# Editing an antibody Fv against Q0ATU2

The target is the protein with UniProt accession Q0ATU2: MLDKKARIRTSREYRNVFEKGKRLSGRFLIIYYVENALDNNRFGFITNKKIGMAVIRNRIKRQLRAIVREYQGQVKNKHDIVLVARAGIGKSSFEGMEKDYIAIMKKAGLFARNANKID

The starting Fv, numbered sequentially along each chain: VH: QVQLVQSGAEVKKPGASVKVSCKASGYTFTEYDINWVRQATGQGLEWMGWMNPNSGNTGYAQKFQGRVTMTRNTSISTAYMELSSLRSEDTAVYYCARDLGYDSGEFYFDYWGQGTTVTVSS VL: QSVLTQPPSVSAAPGQKVTISCSGSSSNIGNNYVSWYQQLPGTAPKLLIYDNNKRPSGIPDRFSGSKSGTSATLGITGLQTGDEADYYCGTWDSSLSAGYVFGGGTKLTVL

Predicted complex (target, then binder):
């Protein structure tokens, strides 16, 4: 579970990331990210109705939060990051979502040096 | 079947620019990144950067930052790499390669173009 | 200057086994998956191994990969004259100038 301080909470905070941030698409995820003025990172999660019913969307949100929590100590500080689930994500495995997240975050330059879950 | 077909050989003078094309077929062009890799004669492979065809976003190796531009035209499934301010040490074979790292969490290049020779000489 | 160190050359007779090493650091091999590429003379590179030890479809099982700490190894058994090529390891480097890096390459000669 992400700490209260590590959550994007308000519509204004989300809008700032979408309007001023960079966008990078993966196979199952899109990330939007922007530097913030804080000492920490904040994460937001969006699953829209095209993904499926509420039970499916809630499962995907839980899985994405678990992935982010596992790698959060490895993310460069001072960023607001929004994860948007793509329509096909419901057919992916947890491992597939995790691999997509890792690839996107590496390409975005958001992982700190030596940041990896693997070994 | 996946193919990446590159434009033909180029001969350029120092200070000029070169633009190499890479036409993709056999897959949905916007679903995979295109990377560019070069190889000088008798030397190893050197990664230049990645380009996401869906968004147009790029990431360049530091050595090429400021000299390289990677673009695409999604309507014809074609990626482009332009290198400016050419020097003799830019003489190399330039490859485009498809990035499949999303499924593995890592980058690797599963399909490669045939290469484009760029010669920079006076 | 290659970030990943490979021997410049290796050789062995047909039918024998050879290994090719790739040495890096925690910012590359240590924390990222390794791939191997085969480059036959006059051709583009071809993916041989990904995710440290996995083979793409069409690559025979006499090609194998492994990783330990900050080193990776490509193994080739049952050597054939058609295996004579340059071999490159590659991985993501997560250092300050994050990007993909290749080893310097190893020329395999089948005698």
């Amino acid at each position: 579970m992400l700490d209260k301080k590590a959550r994007i909470r308000t519509s204004r905070e989300y809008r700032n990331v979408f309007e001023k941030g960079k966008r990078l698409s993966g196979r199952f995820l899109i990330i939007y990210y922007v530097e913030n003025a804080l000492d920490n990172n904040r994460f937001g999660f969006i699953t829209n109705k095209k993904i499926g019913m509420a039970v499916i969307r809630n499962r995907i949100k839980r899985q994405l939060r678990a992935i982010v929590r596992e790698y959060q100590g490895q993310v460069k500080n001072k960023h607001d990051i929004v994860l948007v689930a793509r329509a096909g994500i419901g057919k992916s495995s947890f491992e597939g979502m995790e691999k997509d997240y890792i690839a996107i975050m590496k390409k975005a330059g958001l992982f700190a040096r030596n940041a990896n879950k693997i070994d | 079947q996946v193919q990446l077909v590159q434009s033909g050989a180029e001969v350029k003078k120092p200070g000029a620019s070169v633009k190499v094309s890479c036409k993709a077929s056999g897959y949905t062009f916007t679903e995979y990144d295109i990377n560019w890799v070069r190889q000088a004669t008798g030397q190893g492979l050197e990664w230049m950067g990645w380009m996401n065809p869906n968004s147009g976003n790029t990431g360049y190796a530091q050595k090429f930052q400021g000299r390289v531009t990677m673009t695409r035209n999604t309507s014809i499934s074609t990626a482009y790499m332009e290198l400016s301010s050419l020097r003799s040490e830019d003489t190399a074979v330039y490859y485009c390669a498809r990035d499949l790292g999303y499924d593995s969490g890592e980058f690797y290049f599963d399909y490669w173009g045939q290469g484009t020779t760029v010669t920079v000489s006076s | 200057q290659s970030v990943l160190t490979q021997p410049p050359s290796v050789s062995a007779a047909p039918g024998q086994k050879v290994t090719i090493s790739c040495s890096g650091s925690s910012s590359n091999i240590g924390n990222n998956y390794v791939s191997w590429y085969q480059q036959l003379p006059g051709t583009a590179p071809k993916l041989l191994i990904y995710d440290n030890n996995k083979r793409p479809s069409g690559i025979p099982d006499r090609f194998s990969g492994s990783k330990s700490g900050t080193s990776a190894t490509l193994g080739i058994t049952g050597l054939q004259t058609g295996d004579e090529a340059d071999y490159y390891c590659g991985t993501w480097d997560s250092s300050l100038s994050a990007g993909y890096v290749f080893g310097g390459g190893t020329k395999l000669t089948v005698l």

All structures and outcomes here are computed predictions, not laboratory measurements.

## Heavy-chain E31S, N54D, N57S and light-chain N31S

The starting design has no reliable pose, so its contacts are unknown. Are these edits a help, a hindrance or neither for predicted binding?

Result: A large help, and this mutant becomes the current lead. Heavy-chain D54 forms a salt bridge with target R86, and heavy-chain S31 grazes target R27. Heavy-chain S57 and light-chain S31 hydrogen-bond to the target backbone at R23 and N114, respectively. The charge pairing plausibly contributes, but no edit is isolated.

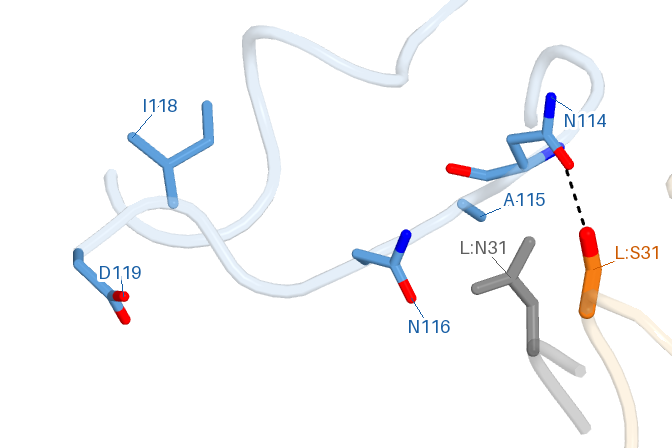
Light-chain N31S near target N114, A115 and N116, with the old side chain gray, the new one orange and target residues blue. These views use one predicted model apiece and draw its polar contacts as dashes; only those that persist from model to model count as bonds in the text.

## Heavy-chain D99Y and E106D

Heavy-chain D99 and E106 form salt bridges with target K107 and K106, respectively. Do these edits strengthen the modelled hold on the target?

Result: No, predicted binding gets far weaker, and the pose becomes uncertain. Replacing a lysine's acidic partner with bulky tyrosine is a likely cause, though shortening the other acid may also matter.

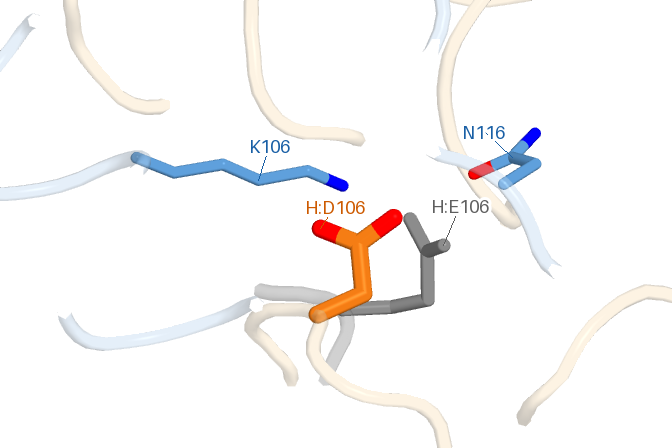
Heavy-chain E106D with target K106 and N116.

## Heavy-chain S31N and S57D

Heavy-chain S31 grazes target R27, and heavy-chain S57 hydrogen-bonds to the target's R23 backbone. Does this pair push predicted affinity up or down?

Result: Neither direction, it seems, so the current lead stays. Heavy-chain N31 makes a backbone hydrogen bond to target R27. Heavy-chain D57 forms a salt bridge with target R23, packs against L24 and bonds to the S25 backbone. These contacts do not explain the flat outcome.

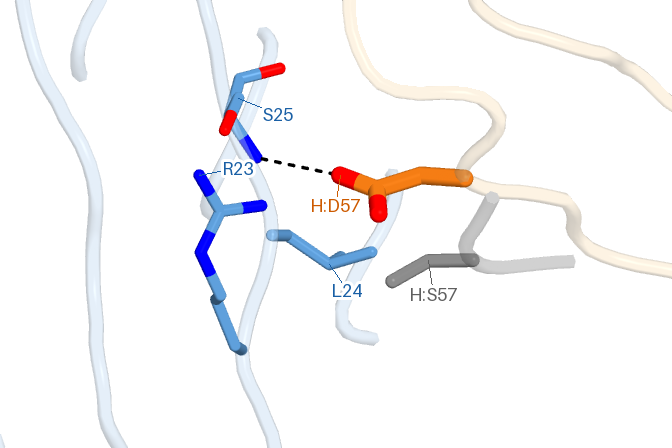
Heavy-chain S57D with target R23, L24 and S25.

## Heavy-chain S55Y and S57D

Heavy-chain S55 lightly touches target R23 and S25, while heavy-chain S57 bonds to that arginine's backbone. Is this mutant worth pursuing for binding?

Result: No, it is predicted to bind far worse, with no dependable pose. Since heavy-chain S57D is tolerated in the previous mutant, the tyrosine is the likelier problem, perhaps crowding the target strand.

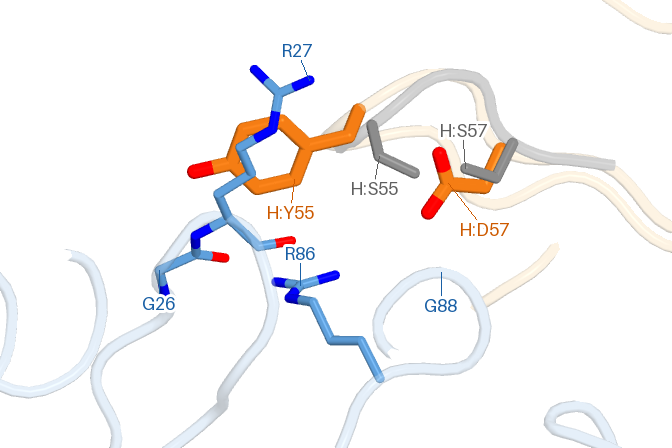
Heavy-chain S55Y and S57D near target G26, R27 and R86, with the old binder laid onto the new pose.

## Heavy-chain S57D and G59S

Heavy-chain S57 bonds to the target's R23 backbone, while heavy-chain G59 has no lasting contact. What do these edits do to the modelled strength of the complex?

Result: They strengthen it, and both are carried forward. Heavy-chain D57 again engages target R23, L24 and S25, and heavy-chain S59 finds no partner. An acid should suit the arginine, but the same contacts bring no gain alongside heavy-chain S31N, so the credit is uncertain.

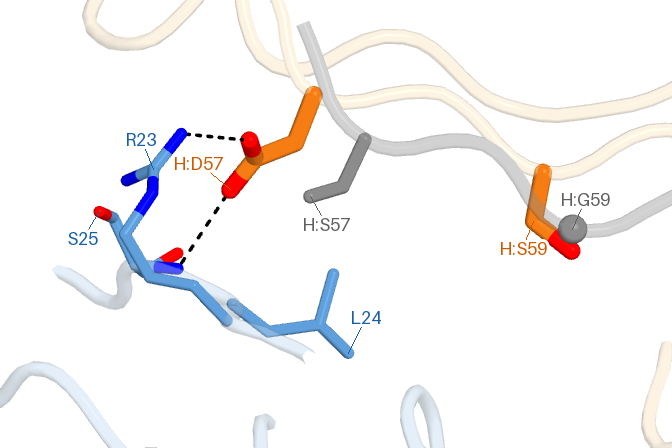
Heavy-chain S57D and G59S with target R23, L24 and S25.

## Heavy-chain Y102P, E106H and light-chain G30H, S95K

Heavy-chain Y102 rests against target G26, R27 and A103, and heavy-chain E106 pairs with target K106. Light-chain G30 and S95 graze target N114 and K76, respectively. How do these edits alter the predicted interaction?

Result: It is greatly diminished, and no reliable pose remains. Proline removes aromatic packing and may distort CDR-H3, while losing an acid and adding lysine probably suits this basic surface poorly.

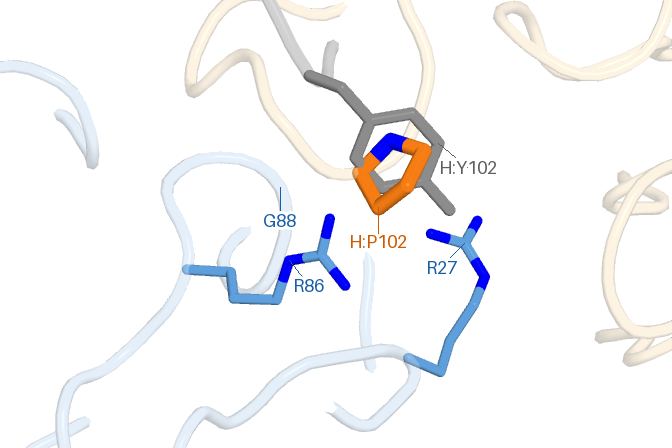
Heavy-chain Y102P near target R27, R86 and G88, with the old binder laid onto the new pose.

## Heavy-chain N52H and S59G

Heavy-chain N52 hydrogen-bonds to the target's S25 backbone, while heavy-chain S59 has no consistent partner. Is this pair a help, a hindrance or neither for predicted binding?

Result: A large hindrance, leaving the pose unresolved. An earlier lead tolerates the glycine, so suspicion falls on histidine, whose ring may not fit where asparagine meets the backbone.

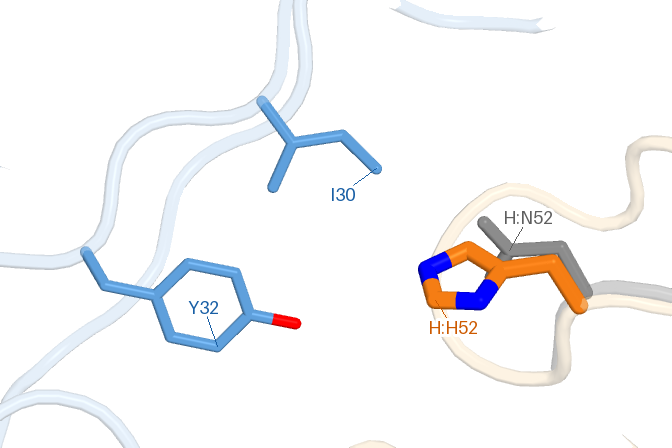
Heavy-chain N52H near target I30 and Y32, with the old binder laid onto the new pose.

## Heavy-chain S59G, L100S, Y108F and light-chain S31A

Of these residues, only light-chain S31 steadily touches the target, packing against N114 and bonding to its backbone. Do the edits strengthen the modelled hold?

Result: Yes, predicted binding strengthens, and this mutant becomes the current lead. Light-chain A31 lies against target R113, while the edited heavy-chain positions still lack steady contacts. The contacts alone do not explain the gain.

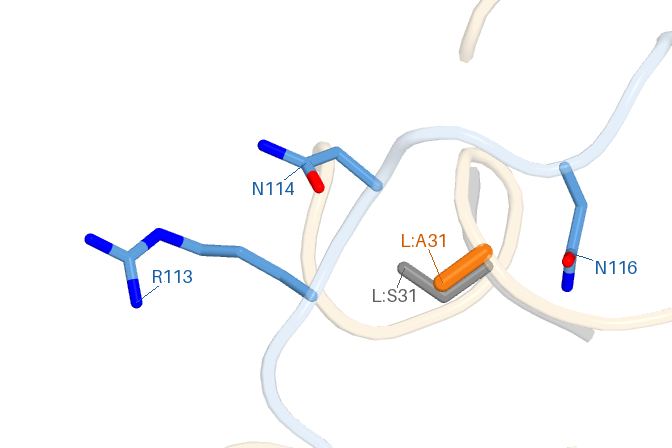
Light-chain S31A with target R113, N114 and N116.

## Heavy-chain F108Y

Heavy-chain F108 makes no lasting target contact. Does restoring tyrosine push predicted affinity up or down?

Result: Neither direction, it seems, and phenylalanine stays. The tyrosine also lacks a target partner, which may be why its hydroxyl matters little. Contacts appear elsewhere with target K117, I118 and D119, without evident benefit.

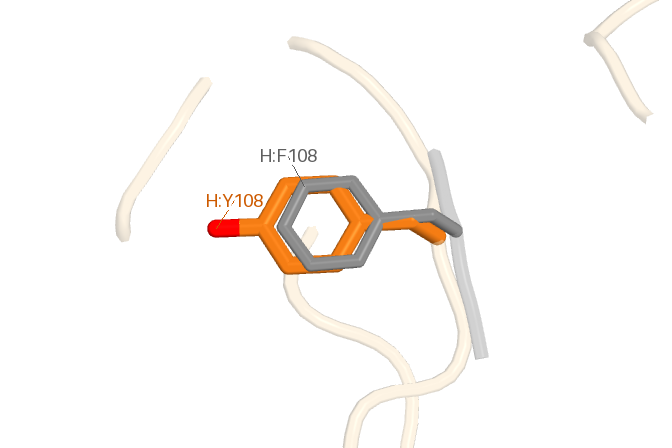
Heavy-chain F108Y, with no target residue close enough to draw.

## Heavy-chain S31G, E106T and light-chain A31N

Heavy-chain S31 makes a backbone hydrogen bond to target R27, heavy-chain E106 pairs with target K106, and light-chain A31 touches target R113. Is this mutant worth pursuing for binding?

Result: No, it is predicted to bind slightly worse. Glycine keeps the backbone bond, threonine loses the salt bridge, and asparagine lies along target N114 to N116. Elsewhere, heavy-chain D57 releases target R23 and L24, and light-chain N32 releases target K106. These losses may outweigh the new contacts.

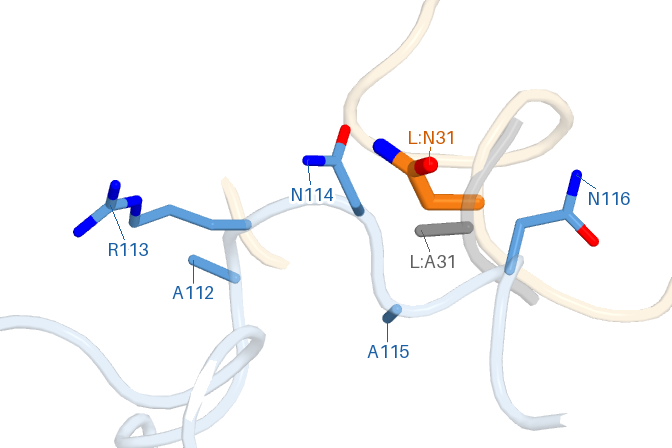
Light-chain A31N with target A112 through N116.

## Heavy-chain Y102Q and light-chain S26Y, A31L

Heavy-chain Y102 packs against target G26, R27 and A103. Light-chain S26 has no steady partner, and light-chain A31 touches target R113. How do these edits alter the predicted interaction?

Result: It is diminished. Glutamine holds target R27 but loses G26 and A103. The new tyrosine grazes target R113, and leucine contacts R113 and N114. Lost aromatic packing is a plausible cause, as is a lost backbone bond from heavy-chain G105 to target K106.

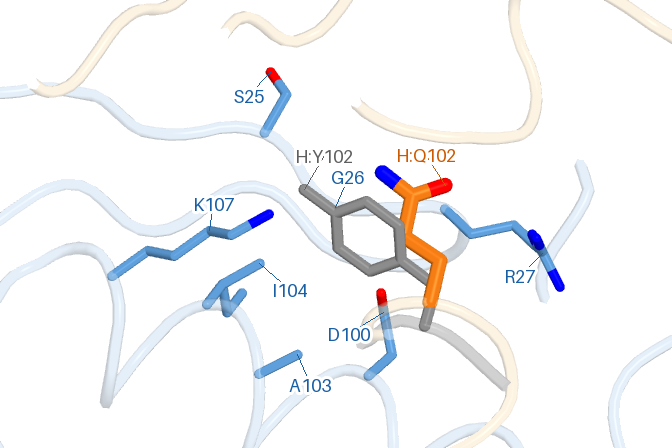
Heavy-chain Y102Q with target G26, R27 and A103.

## Light-chain A31Y and N32D

Light-chain A31 touches target R113, and light-chain N32 hydrogen-bonds to target K106. What does this pair do to the modelled strength of the complex?

Result: Nothing notable, so the current lead stays. Tyrosine hydrogen-bonds to target Q74 and packs against Q74, A112 and R113, while aspartate forms a salt bridge with target K106. Why these contacts bring no gain is unclear.

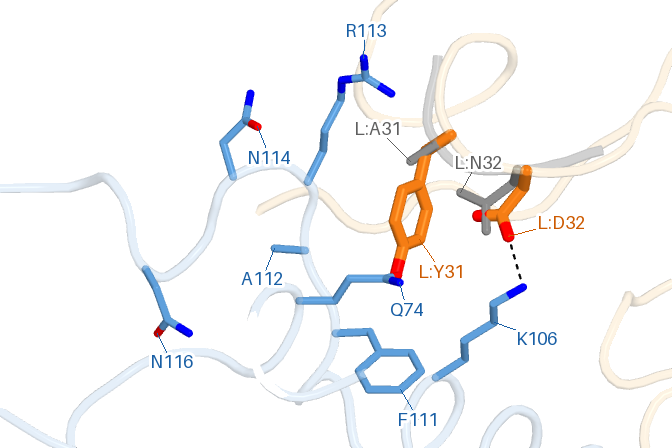
Light-chain A31Y and N32D with target Q74, K106, A112 and R113.

## Heavy-chain E106T and light-chain A31Y

Heavy-chain E106 pairs with target K106, and light-chain A31 rests on target R113. Are these edits a help, a hindrance or neither for predicted binding?

Result: A slight help, and both join the current lead. Threonine has no steady contact, but tyrosine spreads across target F111 to N114 and hydrogen-bonds to the R113 backbone. Broader packing on this loop may offset the lost salt bridge, though neither edit is tested alone.

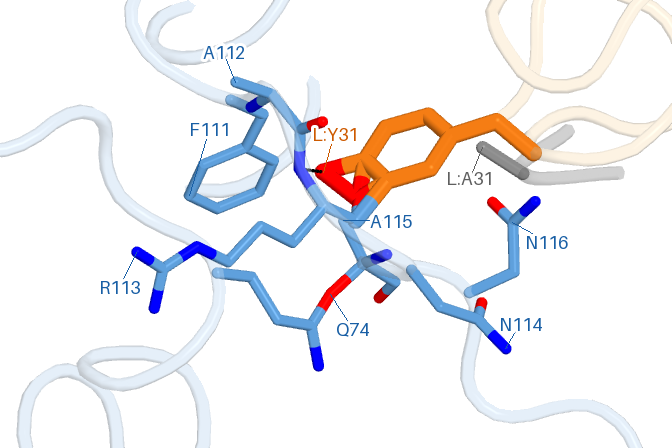
Light-chain A31Y with target Q74 and F111 through N116.

## Heavy-chain S100V, F108Y and light-chain N32D

Heavy-chain S100 and F108 lack steady target contacts, while light-chain N32 hydrogen-bonds to target K106. Do these edits strengthen the modelled hold?

Result: No, predicted binding stays roughly where it was, and none is kept. Target K106 gains a salt bridge from light-chain D32 and a backbone bond from heavy-chain G105. The edited heavy-chain residues still have no partners, though they might indirectly cancel a small benefit.

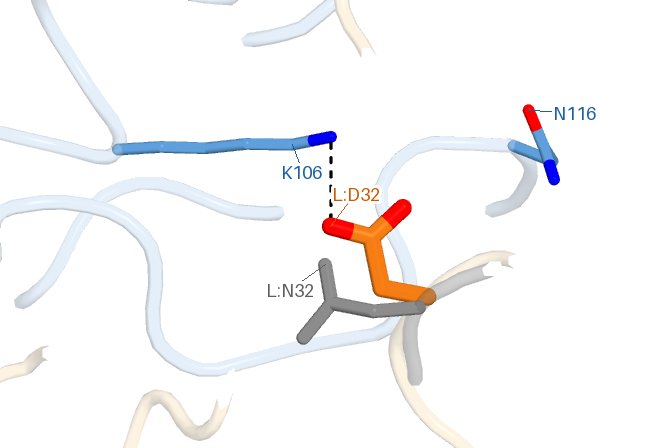
Light-chain N32D with target K106 and N116.

## Heavy-chain D103W

Heavy-chain D103 forms a salt bridge with target R27. Does tryptophan push predicted affinity up or down?

Result: Neither direction, it seems, and aspartate stays. Tryptophan packs against target R27, and heavy-chain Y102 adds contacts with target S25 and I104, while heavy-chain S31 loses its backbone bond. Aromatic rings often sit well against arginine, so packing may substitute for charge pairing.

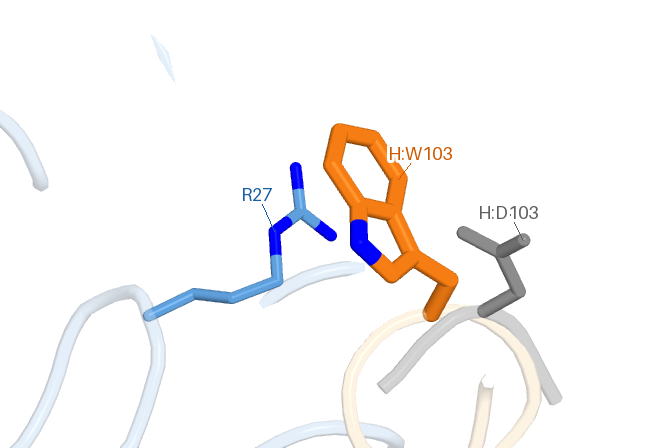
Heavy-chain D103W with target R27.

## Light-chain Y31N

Light-chain Y31 covers target F111 to N114 and bonds to the R113 backbone. Is the asparagine mutant worth pursuing for binding?

Result: No, it is predicted to bind worse. Asparagine reaches only target R113 and N114, and light-chain N32 loses its bond to target K106. This single edit suggests that the ring's broad packing matters in the current lead.

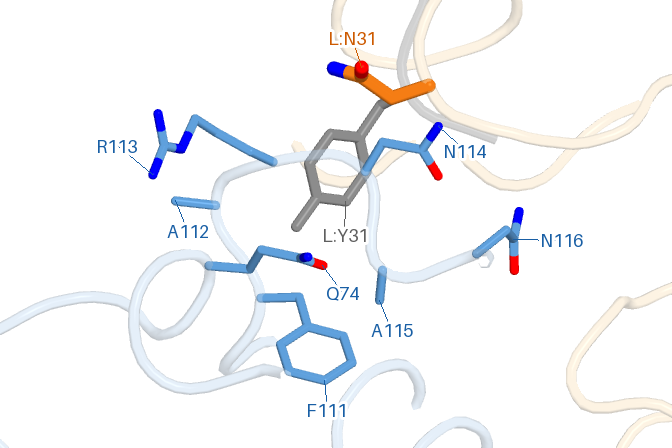
Light-chain Y31N with target Q74 and F111 through N116.

## Light-chain Y31N and N32D

Light-chain Y31 lies across target F111 to N114, and light-chain N32 hydrogen-bonds to target K106. What does editing both do to the modelled strength of the complex?

Result: Nothing notable, and the current lead stays. Asparagine contacts target R113 and N114, while aspartate forms a salt bridge with target K106 and hydrogen-bonds to N114. Compared with the previous mutant, light-chain N32D makes up for the missing tyrosine, probably through these polar contacts.

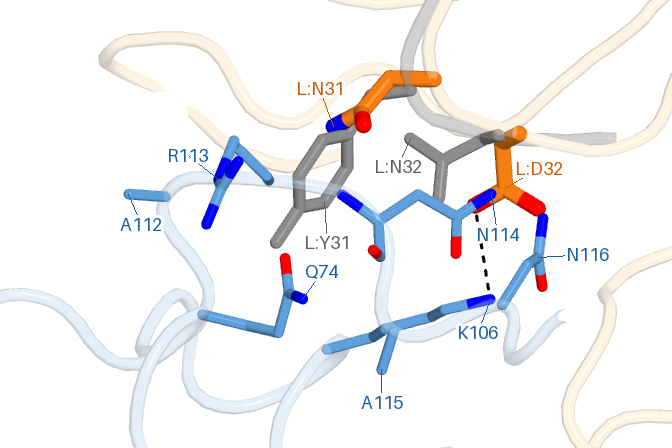
Light-chain Y31N and N32D with target K106, R113 and N114.

## Heavy-chain F108Y and light-chain Y31N, N32D

Heavy-chain F108 has no steady partner, light-chain Y31 covers target F111 to N114, and light-chain N32 bonds to target K106. How do these edits alter the predicted interaction?

Result: They leave it essentially unaltered and are not kept. Light-chain D32 again engages target K106 and N114, and light-chain N31 bonds to the target backbone at N114 and A115. The heavy-chain hydroxyl again appears neutral, presumably because it finds no target partner.

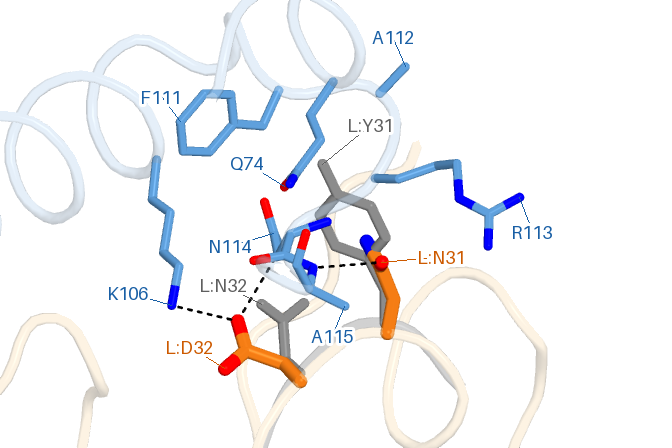
Light-chain Y31N and N32D with target K106, R113, N114 and A115.

## Light-chain N32D

Light-chain N32 hydrogen-bonds to target K106. Is aspartate alone a help, a hindrance or neither for predicted binding?

Result: A slight help, and it is carried forward. The hydrogen bond becomes a salt bridge, and heavy-chain G105 regains its backbone bond to target K106. Adding charge without bulk likely suits the lysine, though the benefit is small enough to disappear in some combinations.

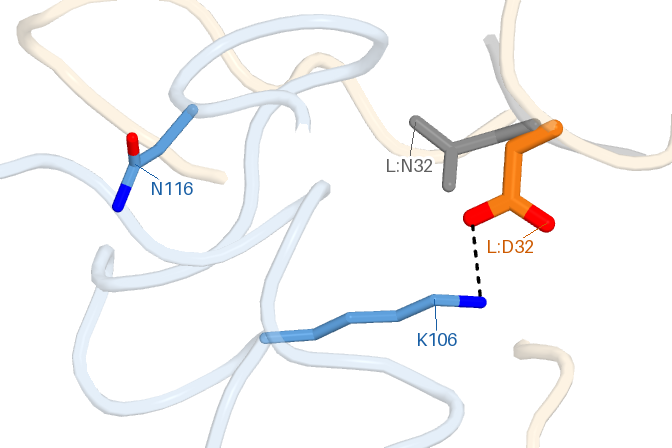
Light-chain N32D with target K106 and N116.

## What the target wants from a binder

The best design overall carries heavy-chain E31S, N54D, N57D, L100S, E106T and Y108F with light-chain N31Y and N32D. It has a confident modelled interface and is predicted to bind far better than the start.

Its sequence: VH: QVQLVQSGAEVKKPGASVKVSCKASGYTFTSYDINWVRQATGQGLEWMGWMNPDSGDTGYAQKFQGRVTMTRNTSISTAYMELSSLRSEDTAVYYCARDSGYDSGTFFFDYWGQGTTVTVSS VL: QSVLTQPPSVSAAPGQKVTISCSGSSSNIGYDYVSWYQQLPGTAPKLLIYDNNKRPSGIPDRFSGSKSGTSATLGITGLQTGDEADYYCGTWDSSLSAGYVFGGGTKLTVL

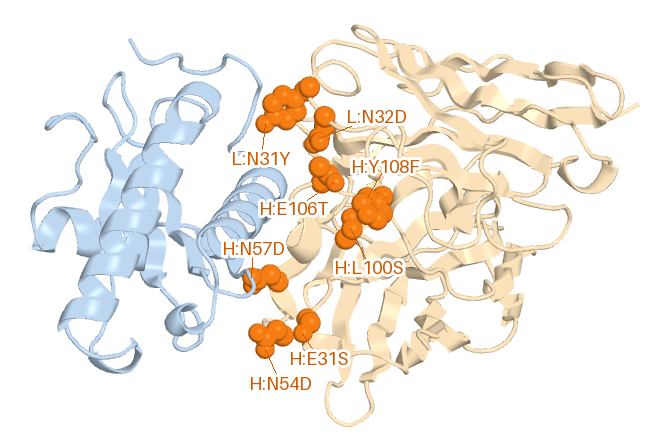
The whole final complex, with the target pale blue, the binder pale orange and side chains that differ from the start as orange spheres.

The predictions favor acids facing the target's basic residues. Heavy-chain D33 and D99 meet target K107, heavy-chain D54 meets target R86, heavy-chain D57 meets target R23, and light-chain D32 meets target K106. Not every salt bridge is needed: heavy-chain position 103 accepts aspartate or tryptophan against target R27, and heavy-chain position 106 can take threonine.

They also favor aromatic packing, with heavy-chain Y102 on target G26, R27 and A103, and light-chain Y31 on target A112 and R113. Heavy-chain W50 and F107 and light-chain W92 all pack against target K107, though no edit tests them. Compact residues supply hydrogen bonds involving backbone atoms, from heavy-chain S31, N52 and G105 to target R27, S25 and K106, respectively.

The predictions argue against bulky rings at heavy-chain positions 52 and 55, replacing heavy-chain D99 or Y102, and adding positive charge, although each warning rests on combined edits. Extra contacts with the target's C-terminal tail are not in themselves a sign of better predicted binding.